A minibinder against a Chroococcidiopsis DUF6876 protein

The starting design was a helical minibinder of 63 residues, with its second and third helices laid against a DUF6876 domain-containing protein from Chroococcidiopsis.

Target sequence: MNDCQTTELTRELLAQFRGTTLFYPHPSQHFLCTEGVCYLVEKSSAQWLLDAIASYQPFLRKDPYLRHCQHWQLTVDIDRSAKLMCAKGFINAAVVEKIERTDFPLSELELYLVDGILQLSTEYCCT

Starting binder sequence: SEAFERLYRLVEEIARKDPELREAALESYEYFARLYRRASSSDAERLARRFESPIELILEQLQ

Modelled complex:
């Protein structure tokens, strides 16, 4: 009987999400989220991450490529600081935002925003 | 409030430096205003910082 047990988010739990027919709008209306992204947000309390990605959308969509496809990466260091990045081409970044402190449970996370749908990296590779 | 004024000044600055970004900056400001009306006073400053960060980053890139 579990009375205090919580399931910690892992890459293996995220990998079970391979794509979906159900999509859920972000409050900003800039994008839809897959079931996998919704699971991520619920298990890691990561609404702030989606909000951050949304806050950049008015600016990023001025670039025709980024309007179509955005690759987002969150990295969390041992000291709990983090860096949120959006790629621009092979070697550059359109966004580099430093985050002073986060309790996000993974050291690295990748998300793809493709044609208005925010999805896990495992969901992107299988579409 | 000071959060609205601070963010609006940033919007004006980015629009002055790059007029092609004026519409995007105003859209961001309008979305902030919608969320701010629903926010508690304790959340208002956190929310303002969230919307200021993209503008500040872009202004640095225009240097």
């Amino acid at each position: 009987m579990n009375d205090c047990q919580t399931t910690e988010l892992t890459r293996e739990l995220l990998a079970q999400f391979r794509g979906t027919t159900l999509f859920y709008p972000h409050p900003s209306q800039h994008f839809l989220c897959t079931e996998g992204v919704c699971y991520l947000v619920e298990k890691s309390s990561a609404q702030w991450l989606l909000d951050a990605i949304a806050s950049y959308q008015p600016f990023l969509r001025k670039d025709p490529y980024l309007r179509h496809c955005q690759h987002w990466q969150l990295t969390v260091d041992i000291d709990r600081s983090a860096k949120l990045m959006c790629a621009k081409g092979f070697i550059n970044a359109a966004v580099v935002e430093k985050i002073e402190r986060t309790d996000f449970p993974l050291s690295e996370l990748e998300l793809y925003l493709v044609d208005g749908i925010l999805q896990l990296s495992t969901e992107y590779c299988c579409t | 409030s000071e959060a609205f004024e601070r963010l609006y000044r940033l919007v004006e600055e980015i629009a002055r430096k790059d007029p092609e970004l004026r519409e995007a900056a105003l859209e961001s400001y309008e979305y902030f205003a919608r969320l701010y009306r629903r926010a508690s006073s304790s959340d208002a400053e956190r929310l303002a910082r969230r919307f200021e960060s993209p503008i500040e980053l872009i202004l640095e890139q225009l240097q």

The binder sat mainly on the target helix running through D51, S55, Y56, P58 and F59. Binder residues A24, A25, S28, P54, I55 and I58 gathered around the target's F59, while binder E27 and R50 formed salt bridges to target R61 and E97. All structures and outcomes here come from computation, and no affinity was measured. Each candidate was made from, and compared with, the best design so far, called the baseline. Mutations always refer to the binder.

The first candidate combined A24P and Y31F in helix 2, where A24 had rested on target P58 and F59, and Y31 on the target's S28. It scored above the starting design and became the baseline. P24 kept the alanine's partners, while F31 reached target H26, H30 and A54 as well as S28. Losing the hydroxyl may have let the ring settle more closely, though the proline could also have contributed.

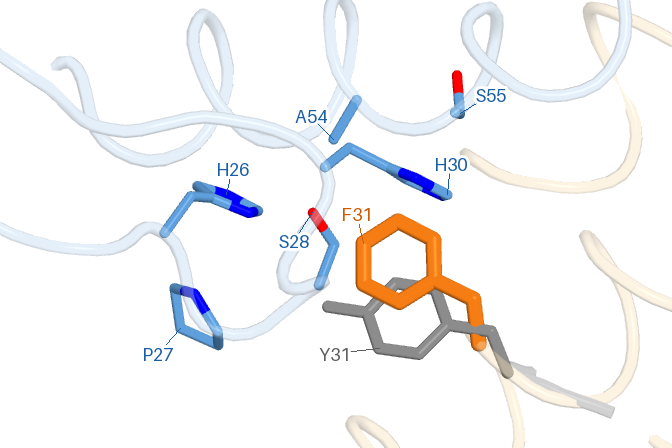
Y31F near target H26, S28, H30 and A54, with the old side chain gray, the new one orange and the target's residues blue. These views use one predicted model apiece and draw its polar contacts as dashes; some don't hold up in repeat predictions, and the text doesn't count them.

Next came E27R in helix 2 with L57F in helix 3. E27 had touched target H30 and P58 and paired with R61, and L57 had leaned on target Y56. The candidate scored far below the baseline, with no reliable bound arrangement. Putting a positive charge opposite R61 was a plausible cause, but the phenylalanine was not tested separately.

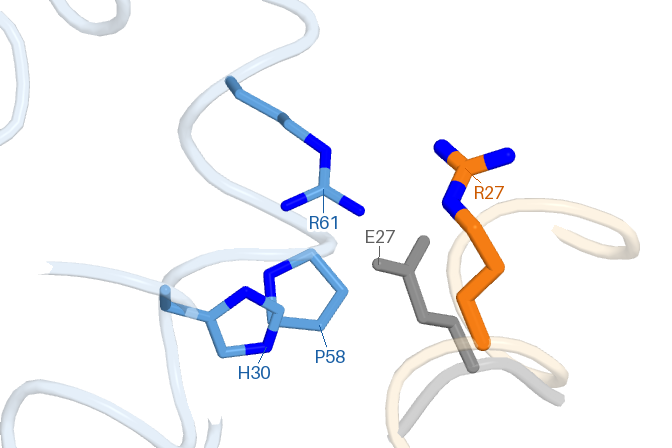
E27R, laid onto the earlier design's pose, with target H30, P58 and R61.

E20Q, R50Y and I58N arrived together. E20 had made a backbone hydrogen bond with target K62, R50 had lain over target D51 and A52 while bridging to E97, and I58 had touched target F59. This was a much poorer predicted binder and could not be placed confidently. It gave up a salt bridge and put a polar amide beside an aromatic ring, either of which might have mattered.

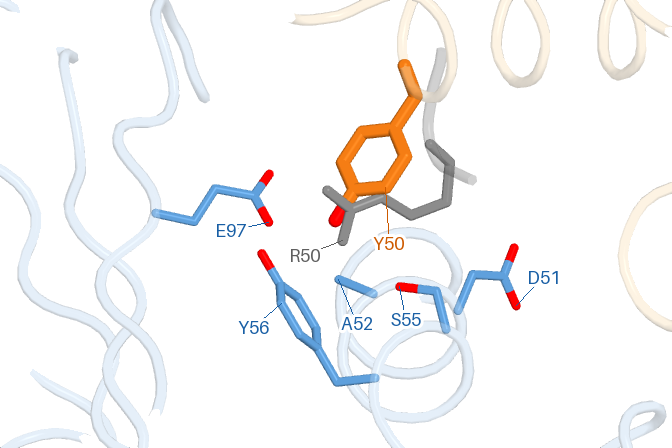
R50Y, superposed on the earlier design's pose, with target D51, A52, S55 and E97.

S53R changed a helix 3 serine that only grazed target E97. It outperformed the baseline in silico and was carried forward. The longer arginine lay against E97, and although no salt bridge was evident, its positive charge probably suited that acidic neighbour.

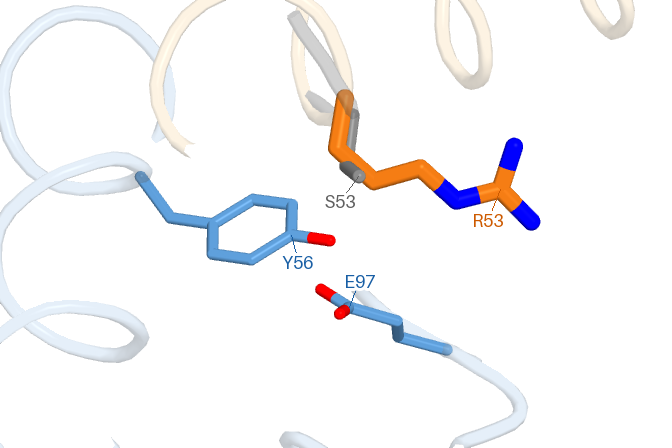
S53R beside target Y56 and E97.

E27Q altered the glutamate that lay on target P58 and paired with R61. The predicted loss was large, and no dependable pose emerged. Glutamine keeps roughly the same shape without the charge, so this single mutation suggested that the ion pair was important, consistent with the earlier arginine variant.

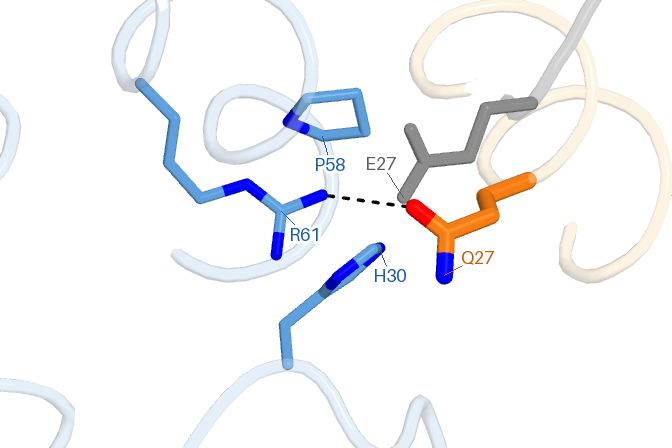
E27Q with target H30, P58 and R61.

R53M and P54S changed neighbours in helix 3, the arginine against target E97 and the proline against target S55, Y56 and F59. The pair underperformed in silico. M53 found no consistent partner, and S54 hydrogen-bonded to target S55 and touched Y56 but no longer reached F59. Binder I14, F31 and D43 picked up contacts, while binder E27 left P58, binder S28 left F59 and R50 lost its hydrogen bond to S55. The interface seemed to have shifted, through either mutation or both.

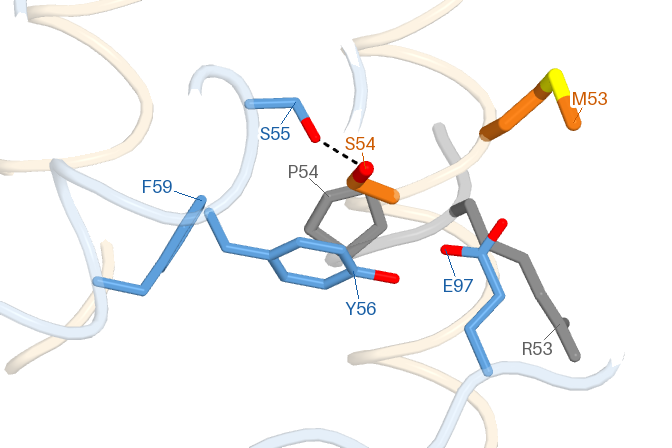
P54S and R53M with target S55, Y56, F59 and E97.

Another candidate paired F31H with P54W. F31 had been touching the target's S28, and P54 the target's S55, Y56 and F59. It scored far below the baseline and gave no trustworthy complex. Histidine made one site more polar and tryptophan made the other much bulkier, and this candidate alone could not separate those effects.

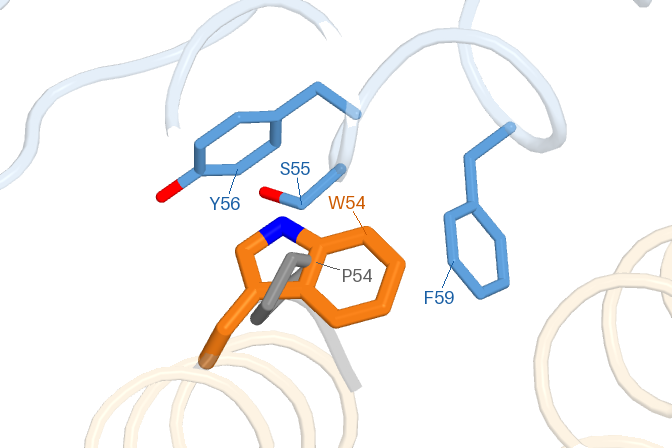
P54W, placed on the earlier design's pose, with target S55, Y56 and F59.

S28T added a methyl group to the helix 2 serine that sat against target F59. On its own it was expected to hurt binding. The threonine merely brushed target S55, P58 and F59, suggesting that it seated poorly among the neighbours it had in this baseline.

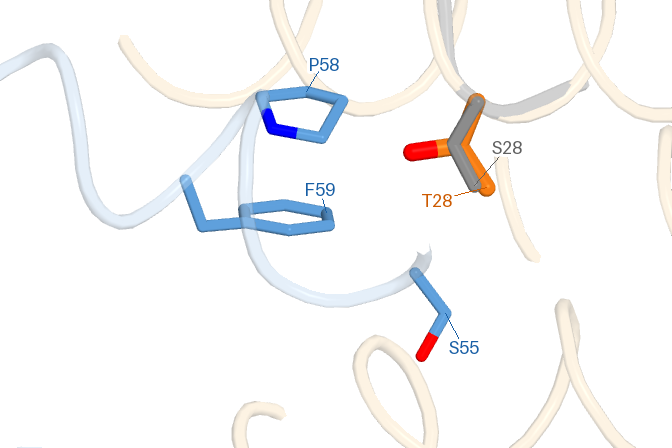
S28T facing target S55, P58 and F59.

R50L and F51Y followed in helix 3. R50 had touched target A52, hydrogen-bonded to S55 and bridged to E97, and F51 had also rested on target S55. The result was a poorer predicted binder. L50 lay against target D51, A52 and S55 but could make neither polar interaction, Y51 only skimmed the target's S28, and the binder's own S28 gained a contact with P58. Losing the arginine's bonds was a likely cost, though the tyrosine may have shared responsibility.

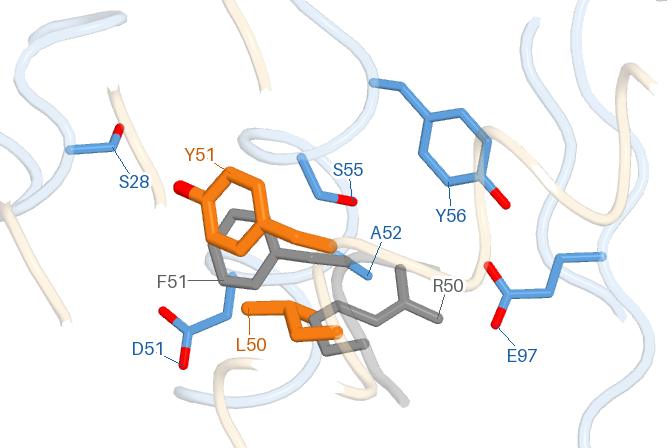
R50L and F51Y with target S28, D51, A52, S55 and E97.

S28I put a larger, nonpolar side chain in place of the binder serine against target F59. It underperformed by a wide margin in silico. I28 did touch target P58 and F59, but binder A25 came away from F59 and R50 lost both its packing and its hydrogen bond with target S55. The extra bulk may have propped the two surfaces apart.

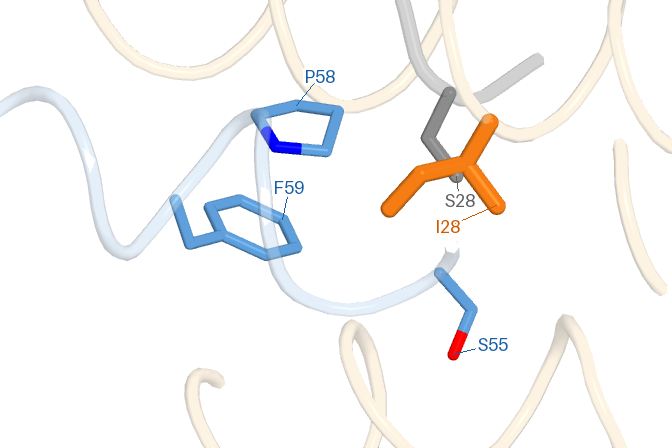
S28I facing target S55, P58 and F59.

P54W was then tried alone, replacing the proline that met target S55, Y56 and F59. It brought a large predicted loss, with no credible docking. Tryptophan was therefore sufficient to produce that outcome without F31H, perhaps because its double ring was too large for this stretch of the target helix.

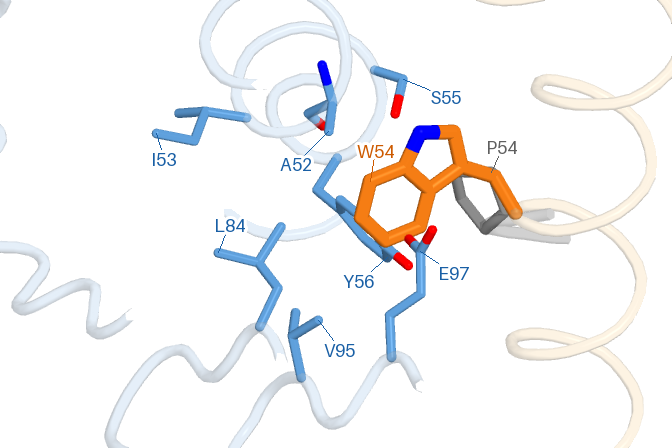
P54W, overlaid on the earlier design's pose, with target A52, S55, Y56, V95 and E97.

R34N and L57V changed a helix 2 arginine that just reached the target's S28 and a helix 3 leucine lying on target Y56 and E97. The candidate scored about level with the baseline, which was retained. N34 had no lasting contact, V57 kept both of the leucine's partners, and binder Q61 gained hydrogen bonds to the backbone of target A94 and V96. These edge positions seemed tolerant, unless small gains and losses had cancelled.

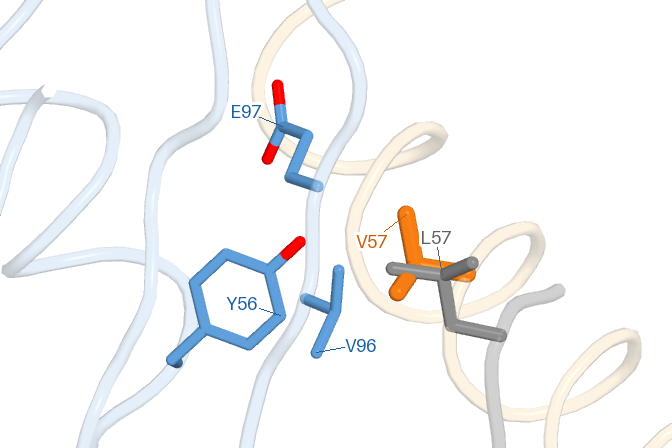
L57V beside target Y56, V96 and E97.

R50Y returned alongside P54N, replacing the arginine bonded to target S55 and E97 and the proline against target S55, Y56 and F59. The pair was expected to hurt binding greatly, and its placement was uncertain. Tyrosine could not supply the salt bridge and asparagine brought polarity to an aromatic patch, so both were suspects.

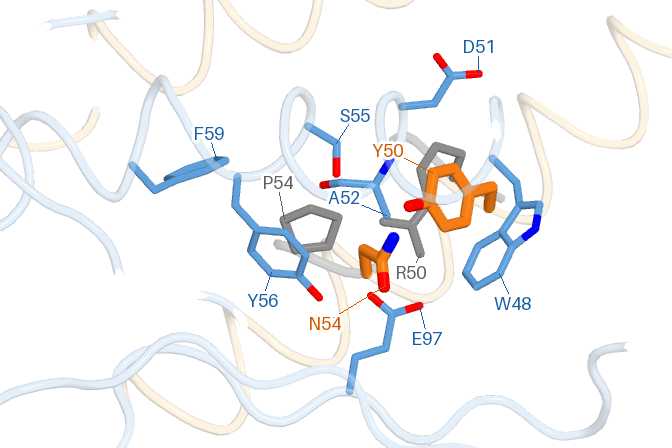
R50Y and P54N, laid onto the earlier design's pose, with target D51, S55, Y56, F59 and E97.

S28T, R50H and Q63N were combined next. Binder S28 had touched target F59, R50 had held target S55 and E97, and the terminal Q63 had no regular partner. The candidate scored far below the baseline, without a convincing pose. Histidine is shorter than arginine and mostly neutral, making it an unlikely partner for E97, but S28T had already been unfavourable alone.

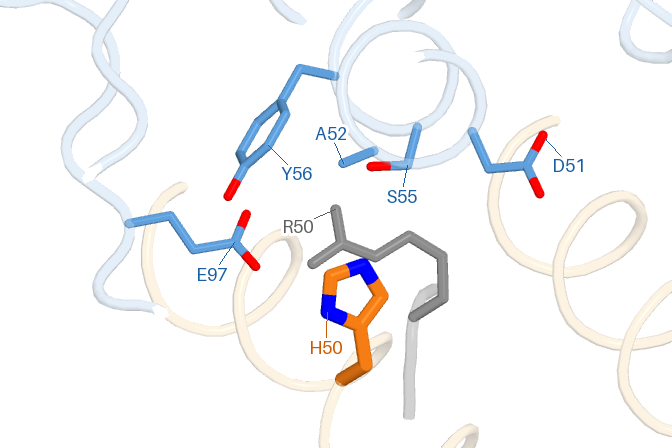
R50H with target D51, A52, S55 and E97.

I55V trimmed a single carbon from the helix 3 isoleucine against target F59. This was a far poorer predicted binder. V55 still touched F59, but binder S28 lost that ring and L57 lost target E97. The smaller side chain may have loosened the packing around F59, although the contacts hardly explained so large a drop.

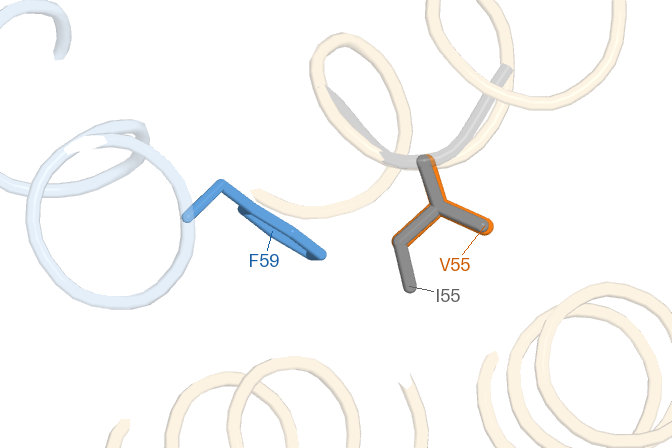
I55V against target F59.

S28T, P54L and I55F together changed binder residues that all touched target F59, with P54 also on target S55 and Y56. The combination outperformed the baseline in silico and replaced it. T28 now lay against target S55 and F59 and hydrogen-bonded to the backbone of S55. L54 covered target S55 and Y56, and F55 met F59. Binder F31 gained target H26, D51 and S55, while R50 stopped packing against S55 and L57 left Y56. Since threonine had scored below the baseline alone, the larger helix 3 side chains may have reseated the binder so that it fitted, but no single mutation could take the credit.

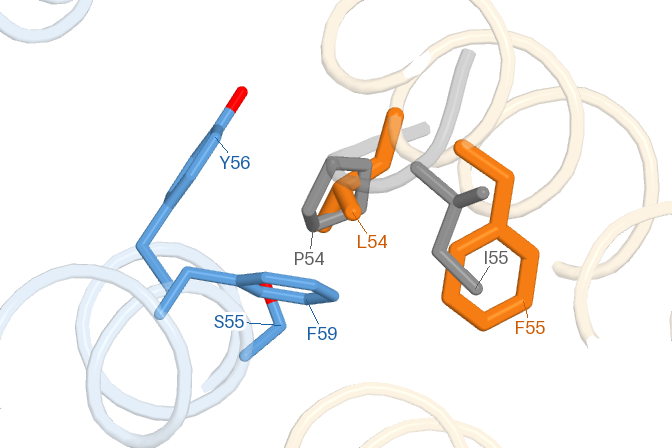
P54L and I55F with target S55, Y56 and F59.

A25F replaced the helix 2 alanine that touched target F59. The predicted loss was large, and the binder had no well-defined position on the target. There was probably no room for another ring where a methyl group had already reached F59.

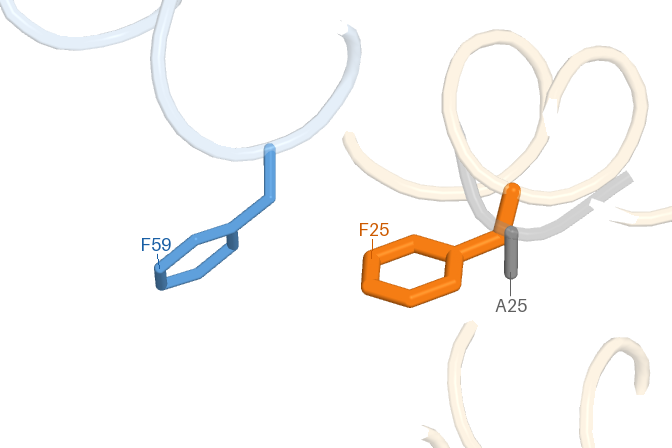
A25F against target F59.

The best design carried A24P, S28T, Y31F, S53R, P54L and I55F. It scored far above the start, with a confidently predicted interface.

Final binder sequence: SEAFERLYRLVEEIARKDPELREPALETYEFFARLYRRASSSDAERLARRFERLFELILEQLQ

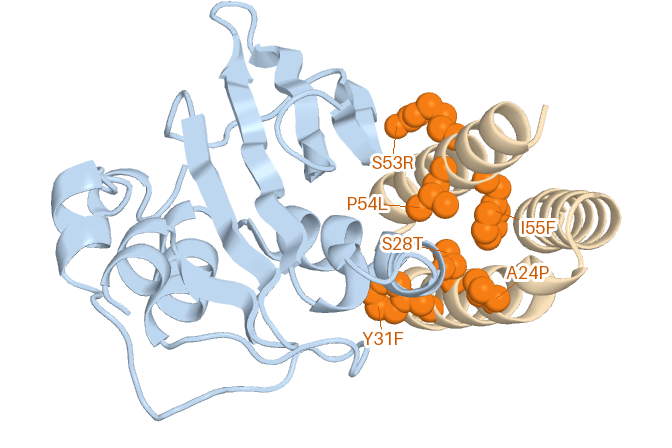
The whole final complex, with the target pale blue, the binder pale orange and side chains that differ from the start as orange spheres.

The predictions favor a close, largely nonpolar fit around target F59, supplied by binder P24, A25, T28, F55 and I58. Position 25 appeared to need a small side chain and position 55 a substantial hydrophobic one. Position 28 suited serine, or threonine when accompanied by L54 and F55. Along the same target helix, binder L54 covered S55 and Y56, F51 touched S55 and L35 touched D51, while F31 spanned that helix and the target loop at H26 and S28.

Around this core, the predictions favor complementary charges, with binder E27 opposite target R61 and binder R50 reaching target E97 and S55. Arginine at 53 was also preferred beside E97, and binder E20 paired with target K62, though its contribution was never isolated. The clearest things to avoid were neutralising position 27, shrinking position 55, and adding bulk as F25, I28 or W54. Every candidate that replaced R50 also scored below its baseline, although each carried other mutations.